User: The target is a leucine-rich repeat domain protein from the Pseudomonas syringae group.

Target sequence: MREIHAGRFEALERVYRTDLTRLTDEFERRNISLDNPEYENRIQEFEARFKQQQATLIRELTNAEGLEHP

Starting antibody Fv, numbered sequentially along each chain: VH: EVQLQQSGPELVQPGASVKISCKTSGYTFTDYVMHWVKQSHGKSLEWIGGINVGNDVTSYKQSFKDKATLTVDKSSSTAYMELNSLTSEDSAVYYCATQRFKYWGQGTLVTVSA VL: DILLTQSPAILSVSPGERVSFSCRASQSVKKALHWFQQRINGSPRLLIEYATFLLSGIPSRFSGSGSGTDFTLTINSVESEDIADYYCQQLYSTPYTFGSGTKLEIK

In silico complex, binder last:
């Protein structure tokens, strides 16, 4: 896997972490514990999106194997 | 740079009160909860409570509800914890922490003389 | 209250060895589990947030894994500066709670 592709995976994780952090900050400010079902539902959405984006990126890199540099 | 600077150590008599300060800089004070944590000598950490700086809403561990009072002064970006009716069991290091415990003060030693 | 049980109480290893710290919760905390390092006379230092996210500025030899009730902090090649106490903390439900800690010693 080229270094450029490793950077794209790192960027996906950074976005997911940012989204999780912002959501957690929101709940903390609302004085709502993370055991609230609303938080779990929102986290499941973020995790599903993150997994989808990783799978898409893996498929793109697999399809691009042997791709010449533009 | 985020900094949490706590007031200095306190040596107090049983039955007294103490007010510990936590002066903040390097971030937007009103955006985050300020938490307070107790650490007795040689023991683990115990969450006391937290205060939402933006709206003054507090949350306390039940055992500290009648012991600790959390307040803030937005104009000086400073959080406070007052401990009342001190006993030897209150002798500990007390920390402030914010941004979901990412940043911590240096700790304030409170010693309650026997 | 959610109890966090850390084991063992003391880990004694040689420099360069891989070490793992265990934290077990009395009920699921999902991924709301933080790991801290505390050196002698120091404040707690957040290493890992939400079970697996390594904080900026923390050496890459540290990693976290797990979800639900069983969590692990790993140092893949221990260095002398890692001598400290290590604590887990759950942020899932109030009151927030910490484990009793594991002391890391270097032989």
């Amino acid at each position: 896997m080229r270094e450029i592709h490793a950077g794209r995976f790192e960027a996906l994780e950074r976005v997911y972490r940012t989204d999780l952090t912002r959501l957690t900050d929101e709940f903390e400010r609302r004085n709502i514990s993370l055991d609230n079902p609303e938080y779990e539902n929102r986290i499941q959405e973020f995790e599903a999106r993150f997994k989808q984006q990783q799978a898409t990126l893996i498929r793109e890199l697999t399809n691009a194997e042997g791709l010449e540099h533009p | 740079e985020v900094q949490l600077q706590q007031s200095g150590p306190e040596l107090v008599q049983p039955g007294a009160s103490v007010k510990i300060s936590c002066k903040t800089s390097g971030y937007t004070f009103t955006d985050y909860v300020m938490h307070w944590v107790k650490q007795s000598h040689g023991k683990s950490l115990e969450w006391i409570g937290g205060i939402n700086v933006g709206n003054d809403v507090t949350s306390y561990k039940q055992s500290f509800k009648d012991k600790a009072t959390l307040t803030v002064d937005k104009s000086s970006s400073t959080a406070y914890m007052e401990l009342n009716s001190l006993t030897s069991e209150d002798s500990a290091v007390y920390y402030c922490a914010t941004q979901r415990f990412k940043y911590w003060g240096q700790g304030t030693l409170v010693t309650v003389s026997a | 209250d959610i109890l966090l049980t850390q084991s063992p109480a003391i880990l004694s290893v040689s420099p360069g060895e891989r070490v793992s710290f265990s934290c077990r919760a009395s009920q699921s905390v999902k991924k709301a589990l933080h790991w801290f390092q505390q050196r002698i006379n120091g404040s707690p230092r957040l290493l890992i947030e939400y079970a697996t996210f390594l904080l900026s500025g923390i050496p890459s030899r540290f990693s976290g894994s797990g979800s639900g009730t069983d969590f692990t902090l790993t140092i893949n090649s221990v260095e002398s500066e890692d001598i400290a106490d290590y604590y887990c903390q759950q942020l899932y439900s109030t009151p927030y709670t910490f484990g009793s800690g594991t002391k890391l010693e270097i032989k």

Advisor: All structures and binding effects here are computational predictions, with no experimental measurements behind them.

User: What happens on changing light-chain lysine 31 to tryptophan and light-chain tyrosine 92 to phenylalanine?

Advisor: Predicted binding is greatly reduced, so the starting design stays as the baseline. Light-chain Lys31 only grazes target Glu47, while light-chain Tyr92 rests against target Leu34 and Asp35 and hydrogen-bonds to them, backbone to backbone. The variant cannot be placed reliably on the target. Phenylalanine could in principle keep those backbone bonds, so the cost may lie in the missing hydroxyl or in trading a flexible, charged lysine for a bulky ring.

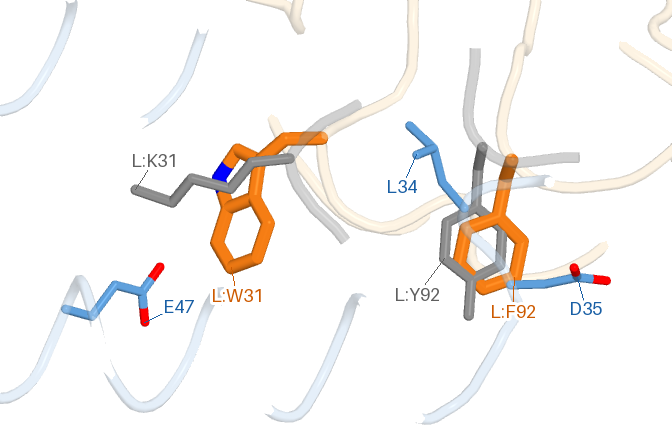
Light-chain tyrosine 92 to phenylalanine and lysine 31 to tryptophan, with old side chains in gray, new ones in orange, and target Leu34, Asp35 and Glu47 in blue. Throughout, dashed lines are the polar contacts of just the one model drawn; the discussion ignores those that don't recur across predictions.

User: What about light-chain phenylalanine 53 to asparagine with light-chain leucine 54 to phenylalanine?

Advisor: The pair is strongly disfavored by the calculation and is dropped. In the baseline's CDR-L2, light-chain Phe53 lies against target Tyr16, Arg17 and Leu20, and the backbone of light-chain Leu54 hydrogen-bonds to that arginine. No dependable pose emerges for the variant. A small polar asparagine probably covers this patch poorly, although the new ring next door could also interfere.

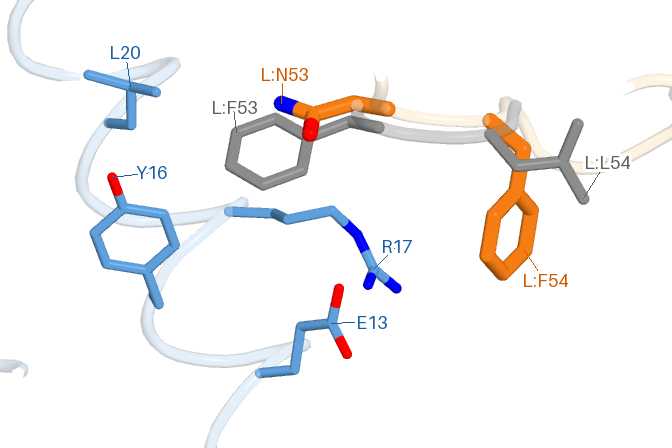
Light-chain phenylalanine 53 to asparagine and leucine 54 to phenylalanine, beside target Tyr16, Arg17 and Leu20.

User: Suppose light-chain phenylalanine 53 to asparagine comes with heavy-chain aspartate 31 to asparagine and heavy-chain valine 57 to threonine.

Advisor: That is another large predicted loss, and the baseline stands. Beforehand, heavy-chain Asp31 bonds through its backbone to target Arg29, and heavy-chain Val57 just brushes target Asn31. The new placement is too uncertain to describe. Removal of the light-chain Phe53 ring is common to this step and the previous one, making it the likeliest cause, though neither isolates it.

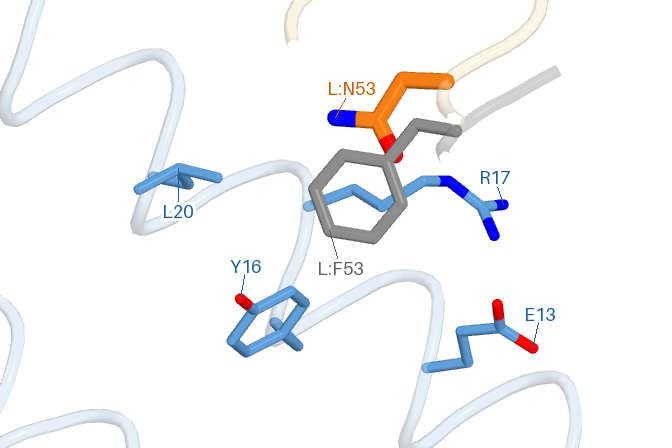
Light-chain phenylalanine 53 to asparagine, with target Glu13, Tyr16, Arg17 and Leu20.

User: How do heavy-chain glycine 54 to aspartate and light-chain threonine 52 to arginine fare?

Advisor: They come out ahead in the prediction, and both enter the baseline. Neither original residue has a lasting contact with the target. Light-chain Arg52 now forms a salt bridge with target Glu13, while heavy-chain Asp54 has no consistent partner in this model. Elsewhere, light-chain Thr94 gains a backbone hydrogen bond to target Ser33. Arginine's reach and positive charge plausibly explain the gain, but the credit belongs to the pair.

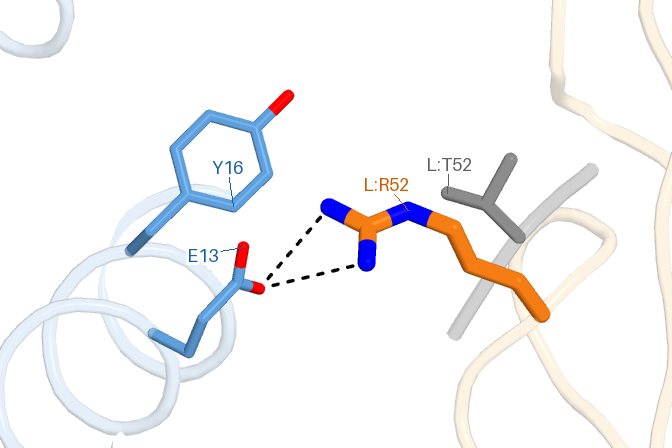
Light-chain threonine 52 to arginine, with target Glu13 and Tyr16.

User: Next are light-chain glutamate 49 to leucine, tyrosine 92 to phenylalanine and serine 93 to proline. What follows?

Advisor: Computed binding goes down sharply, and none is kept. In the baseline, light-chain Glu49, a framework residue, makes a salt bridge with target Arg17, and light-chain Ser93 hydrogen-bonds to target Asp35. The variant has no trustworthy pose. Leucine cannot pair with a charge, and proline lacks serine's hydroxyl and may distort the neighboring backbone that holds target Leu34 and Asp35. Any of the changes could contribute.

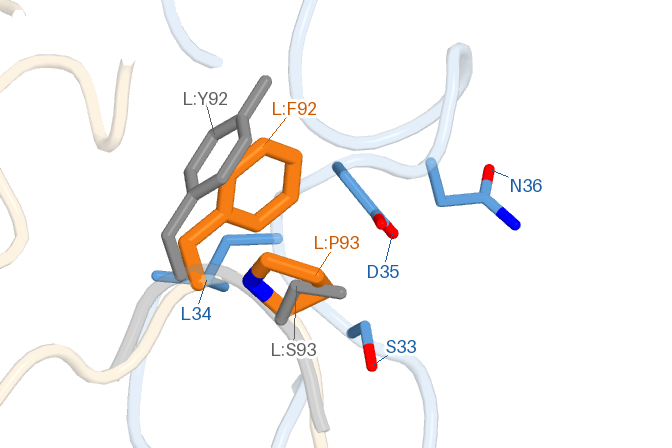
Light-chain tyrosine 92 to phenylalanine and serine 93 to proline, laid onto the baseline's pose near target Ser33, Leu34 and Asp35.

User: And light-chain glutamate 49 to serine with light-chain leucine 55 to aspartate?

Advisor: Predicted binding is essentially unchanged, so the baseline remains. Light-chain Ser49 gives up the salt bridge and packing with target Arg17, and light-chain Asp55, like the leucine, hardly reaches that residue. Heavy-chain Arg100 loses some packing but gains a salt bridge to target Glu28, and light-chain Phe53 settles against target Leu20. Either the bridge to Arg17 is dispensable or these shifts make up for it.

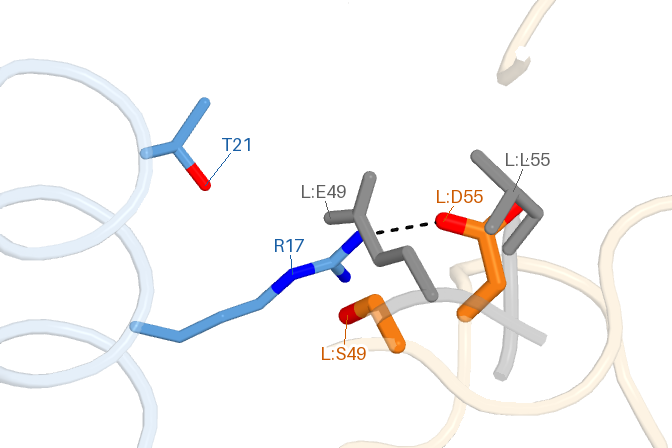
Light-chain glutamate 49 to serine and leucine 55 to aspartate, with target Arg17 and Thr21.

User: What comes of heavy-chain arginine 100 to tyrosine, together with light-chain lysine 30 to arginine and light-chain leucine 54 to methionine?

Advisor: This variant comes out far behind in the prediction and is set aside. Heavy-chain Arg100, in CDR-H3, lies along target Thr21, Thr24 and Asp25, pairing with the aspartate's charge. Tyrosine instead meets target Thr24, Glu28 and Leu34, with no salt bridge. Light-chain Arg30 preserves lysine's bridge to target Glu40, but light-chain Met54 loses the backbone bond to target Arg17. Hydrogen bonds to target Thr24, Arg29 and Asp35 also disappear. Removing the central arginine may unsettle the whole interface, though its effect is not isolated.

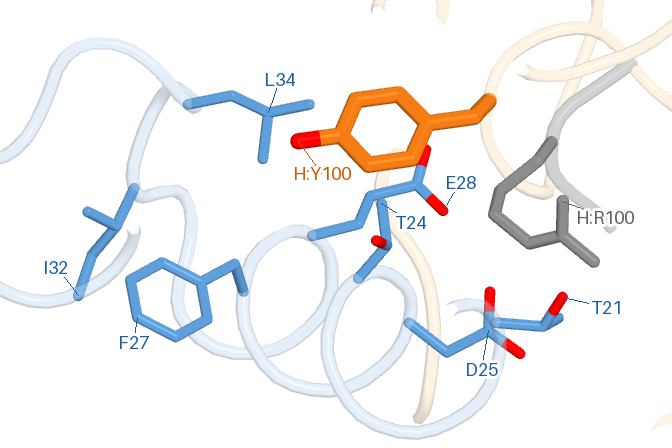
Heavy-chain arginine 100 to tyrosine, among target Thr21, Thr24, Asp25, Glu28 and Leu34.

User: How about heavy-chain aspartate 31 to asparagine and light-chain serine 93 to threonine?

Advisor: Computed binding stays about level, and neither is adopted. Heavy-chain Asn31 retains the backbone bond to target Arg29, which needs no particular side chain. Light-chain Thr93 still offers a hydroxyl, keeping the hydrogen bond to target Asp35 and adding some packing. Meanwhile, heavy-chain Arg100 loses packing against target Asp25, and light-chain Thr94 loses a hydrogen bond to target Ser33.

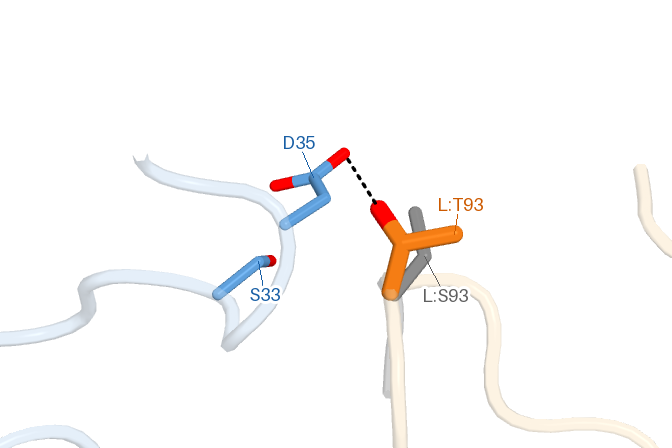
Light-chain serine 93 to threonine, with target Ser33 and Asp35.

User: What if heavy-chain phenylalanine 29 to serine and heavy-chain aspartate 31 to asparagine join light-chain alanine 32 to valine?

Advisor: The calculation has no clear preference, so the baseline holds. Heavy-chain position 29 has no persistent target contact with either residue. Heavy-chain Asn31 leans against target Arg29 in place of the backbone bond. The larger light-chain Val32 nestles against target Leu34, which alanine scarcely reaches, but lost contacts with target Thr21 and Ser33 may offset that.

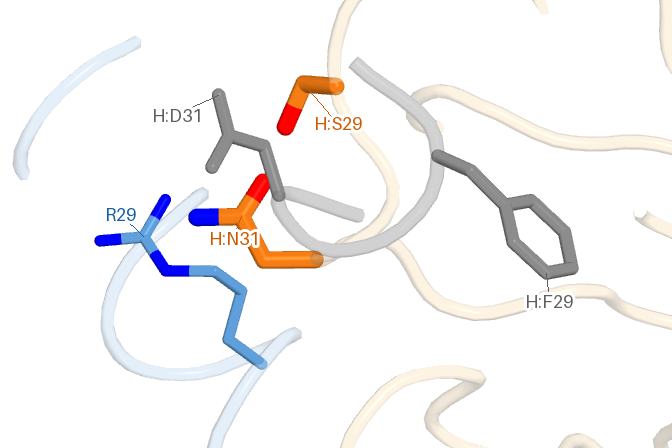
Heavy-chain aspartate 31 to asparagine and phenylalanine 29 to serine, with target Arg29.

User: What do heavy-chain threonine 58 to isoleucine and heavy-chain serine 59 to asparagine do?

Advisor: They leave predicted binding much the same and are not carried forward. Both original CDR-H2 residues only skim target Asn31. Heavy-chain Ile58 has no regular contact, whereas heavy-chain Asn59 sits against Asn31 and hydrogen-bonds to it. That bond may merely replace one with water, which would explain why it earns so little.

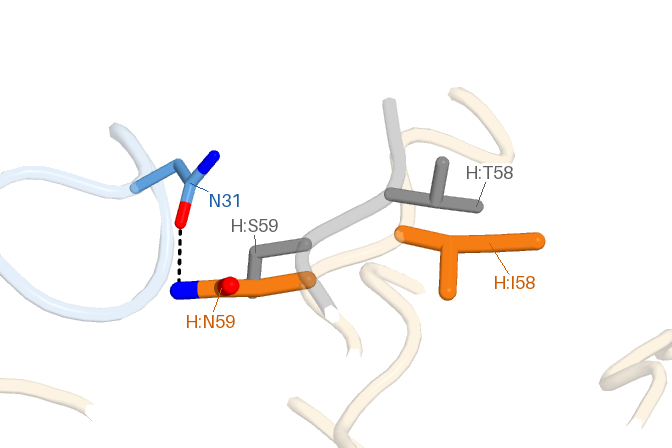
Heavy-chain serine 59 to asparagine and threonine 58 to isoleucine, with target Asn31.

User: And light-chain phenylalanine 53 to serine with light-chain leucine 55 to phenylalanine?

Advisor: The result is a large predicted loss, leaving the baseline in place. Light-chain Ser53 still touches target Arg17 but loses the ring's contact with target Tyr16. Light-chain Phe55 offers no substitute, lacking even leucine's faint contact with Arg17, and the light-chain Glu49 salt bridge goes too. This again suggests that the ring matters at light-chain position 53.

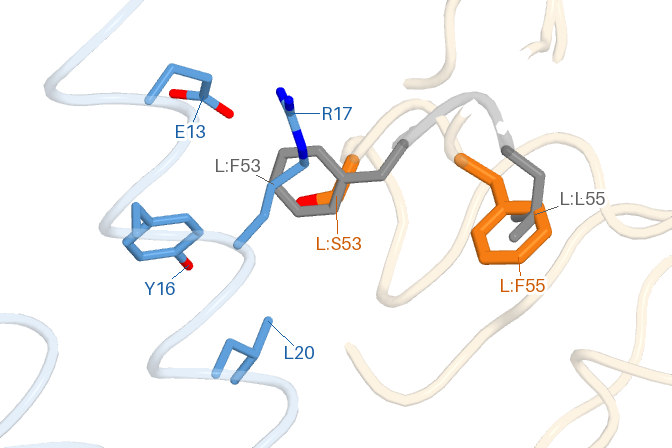
Light-chain phenylalanine 53 to serine and leucine 55 to phenylalanine, near target Tyr16, Arg17 and Leu20.

User: What is the effect of heavy-chain valine 33 to histidine and light-chain tyrosine 92 to serine?

Advisor: The calculation heavily disfavors them, and both are discarded. Heavy-chain Val33 ordinarily fits against target Glu28, while light-chain Tyr92 covers target Leu34 and Asp35. With no reliable model of the new complex, the reason is uncertain: histidine may crowd the target helix, and serine is probably too small to cover the target loop.

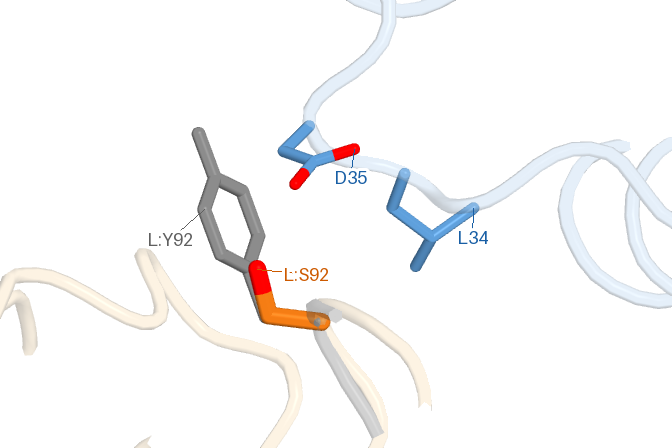
Light-chain tyrosine 92 to serine, laid onto the baseline's pose beside target Leu34 and Asp35.

User: How does heavy-chain phenylalanine 29 to serine fare alongside light-chain serine 93 to threonine and light-chain threonine 94 to asparagine?

Advisor: It is roughly a tie in the prediction, so nothing is retained. Heavy-chain Ser29 finds no steady partner, and light-chain Thr93 both bonds to and rests on target Asp35. Light-chain Asn94 keeps the backbone bond to target Ser33 but loses threonine's side-chain bond. Heavy-chain Asp31 trades its backbone bond to target Arg29 for packing and a salt bridge. These exchanges appear to balance.

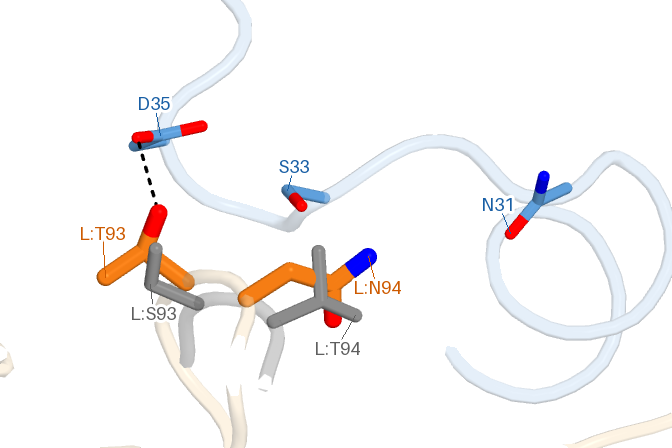
Light-chain serine 93 to threonine and threonine 94 to asparagine, with target Asn31, Ser33 and Asp35.

User: What about light-chain alanine 32 to valine, leucine 55 to alanine and threonine 94 to asparagine?

Advisor: Computed binding goes up, and this becomes the baseline. Light-chain Val32 makes hydrophobic contact with target Leu34, closing the gap left by alanine. Light-chain Ala55 remains at the fringe of target Arg17, and light-chain Asn94 keeps only the backbone bond to target Ser33. Light-chain Tyr92 gains its own backbone bond to that serine. A snugger fit around the target loop may help, but the valine and asparagine each appear in earlier neutral steps, so the contacts do not fully explain the gain.

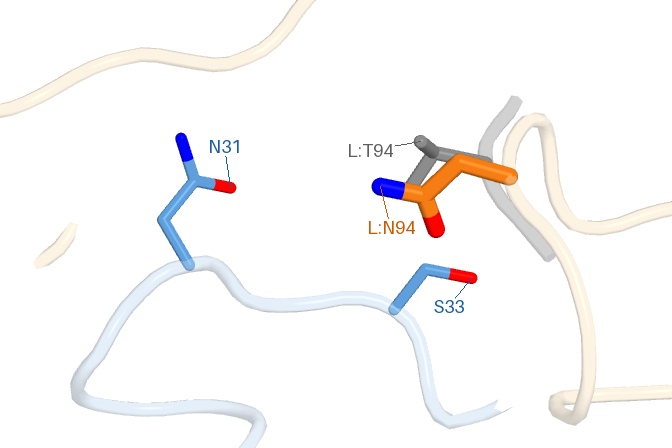
Light-chain threonine 94 to asparagine, with target Asn31 and Ser33.

User: And heavy-chain aspartate 31 to asparagine, heavy-chain valine 53 to threonine and light-chain asparagine 94 to threonine?

Advisor: There is no clear predicted gain or loss, and the baseline is kept. Heavy-chain Asn31 and light-chain Thr94 preserve the backbone bonds to target Arg29 and Ser33, respectively, while heavy-chain position 53 still has no stable contact. Heavy-chain Arg100 loses its salt bridge to target Asp25 but gains packing against target Thr24 and Glu28. Neither that bridge nor asparagine at light-chain position 94 seems essential.

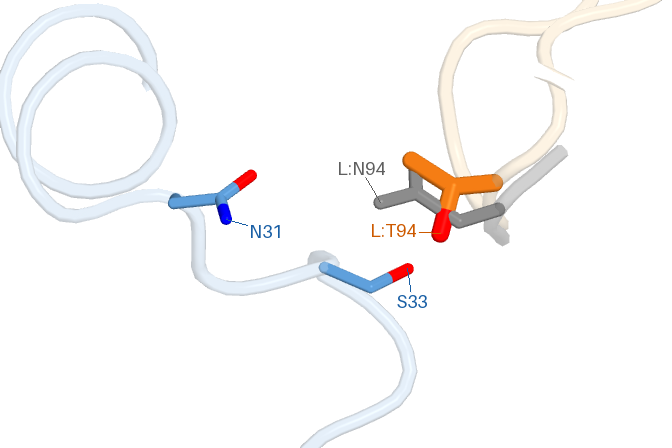
Light-chain asparagine 94 to threonine, with target Asn31 and Ser33.

User: Which design is best overall, and what does this target want from a binder?

Advisor: The best design in the prediction is: VH: EVQLQQSGPELVQPGASVKISCKTSGYTFTDYVMHWVKQSHGKSLEWIGGINVDNDVTSYKQSFKDKATLTVDKSSSTAYMELNSLTSEDSAVYYCATQRFKYWGQGTLVTVSA VL: DILLTQSPAILSVSPGERVSFSCRASQSVKKVLHWFQQRINGSPRLLIEYARFLASGIPSRFSGSGSGTDFTLTINSVESEDIADYYCQQLYSNPYTFGSGTKLEIK

It carries heavy-chain glycine 54 to aspartate, plus light-chain alanine 32 to valine, threonine 52 to arginine, leucine 55 to alanine and threonine 94 to asparagine. Predicted binding is greatly improved over the start, with moderate confidence in the modelled interface. In this model, heavy-chain Asp54 also forms a salt bridge with target Arg29.

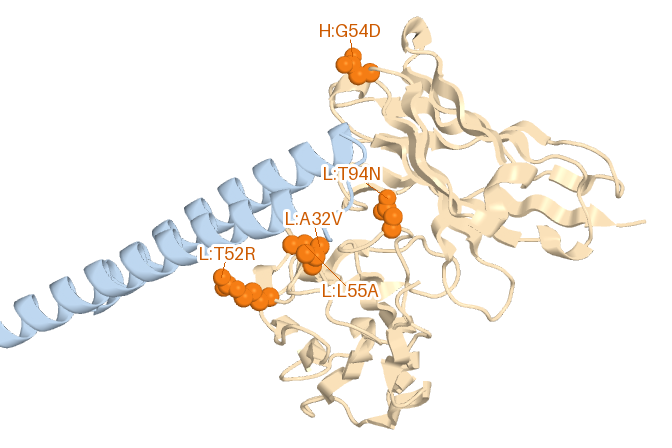
The whole final complex, with the target in pale blue, the binder in pale orange and side chains that differ from the start as orange spheres.

The predictions favor aromatic cover from light-chain Phe53 on target Tyr16 and Arg17, and from light-chain Tyr92 on target Leu34 and Asp35. Around the latter patch, they favor a design with a compact hydrophobic valine at light-chain position 32, and accept serine or threonine at 93 and threonine or asparagine at 94.

They also favor complementary charges: light-chain Arg52 facing target Glu13, heavy-chain Arg100 near target Asp25, and heavy-chain Asp54 facing target Arg29. Between these, light-chain Tyr50 covers target Leu20 and Thr24, while heavy-chain Val33 and His35 meet target Glu28.

The calculation disfavors combinations that put a small polar residue at light-chain position 53, replace light-chain Tyr92, or swap heavy-chain Arg100 for tyrosine. Those are the changes to avoid, bearing in mind that each is seen only alongside others.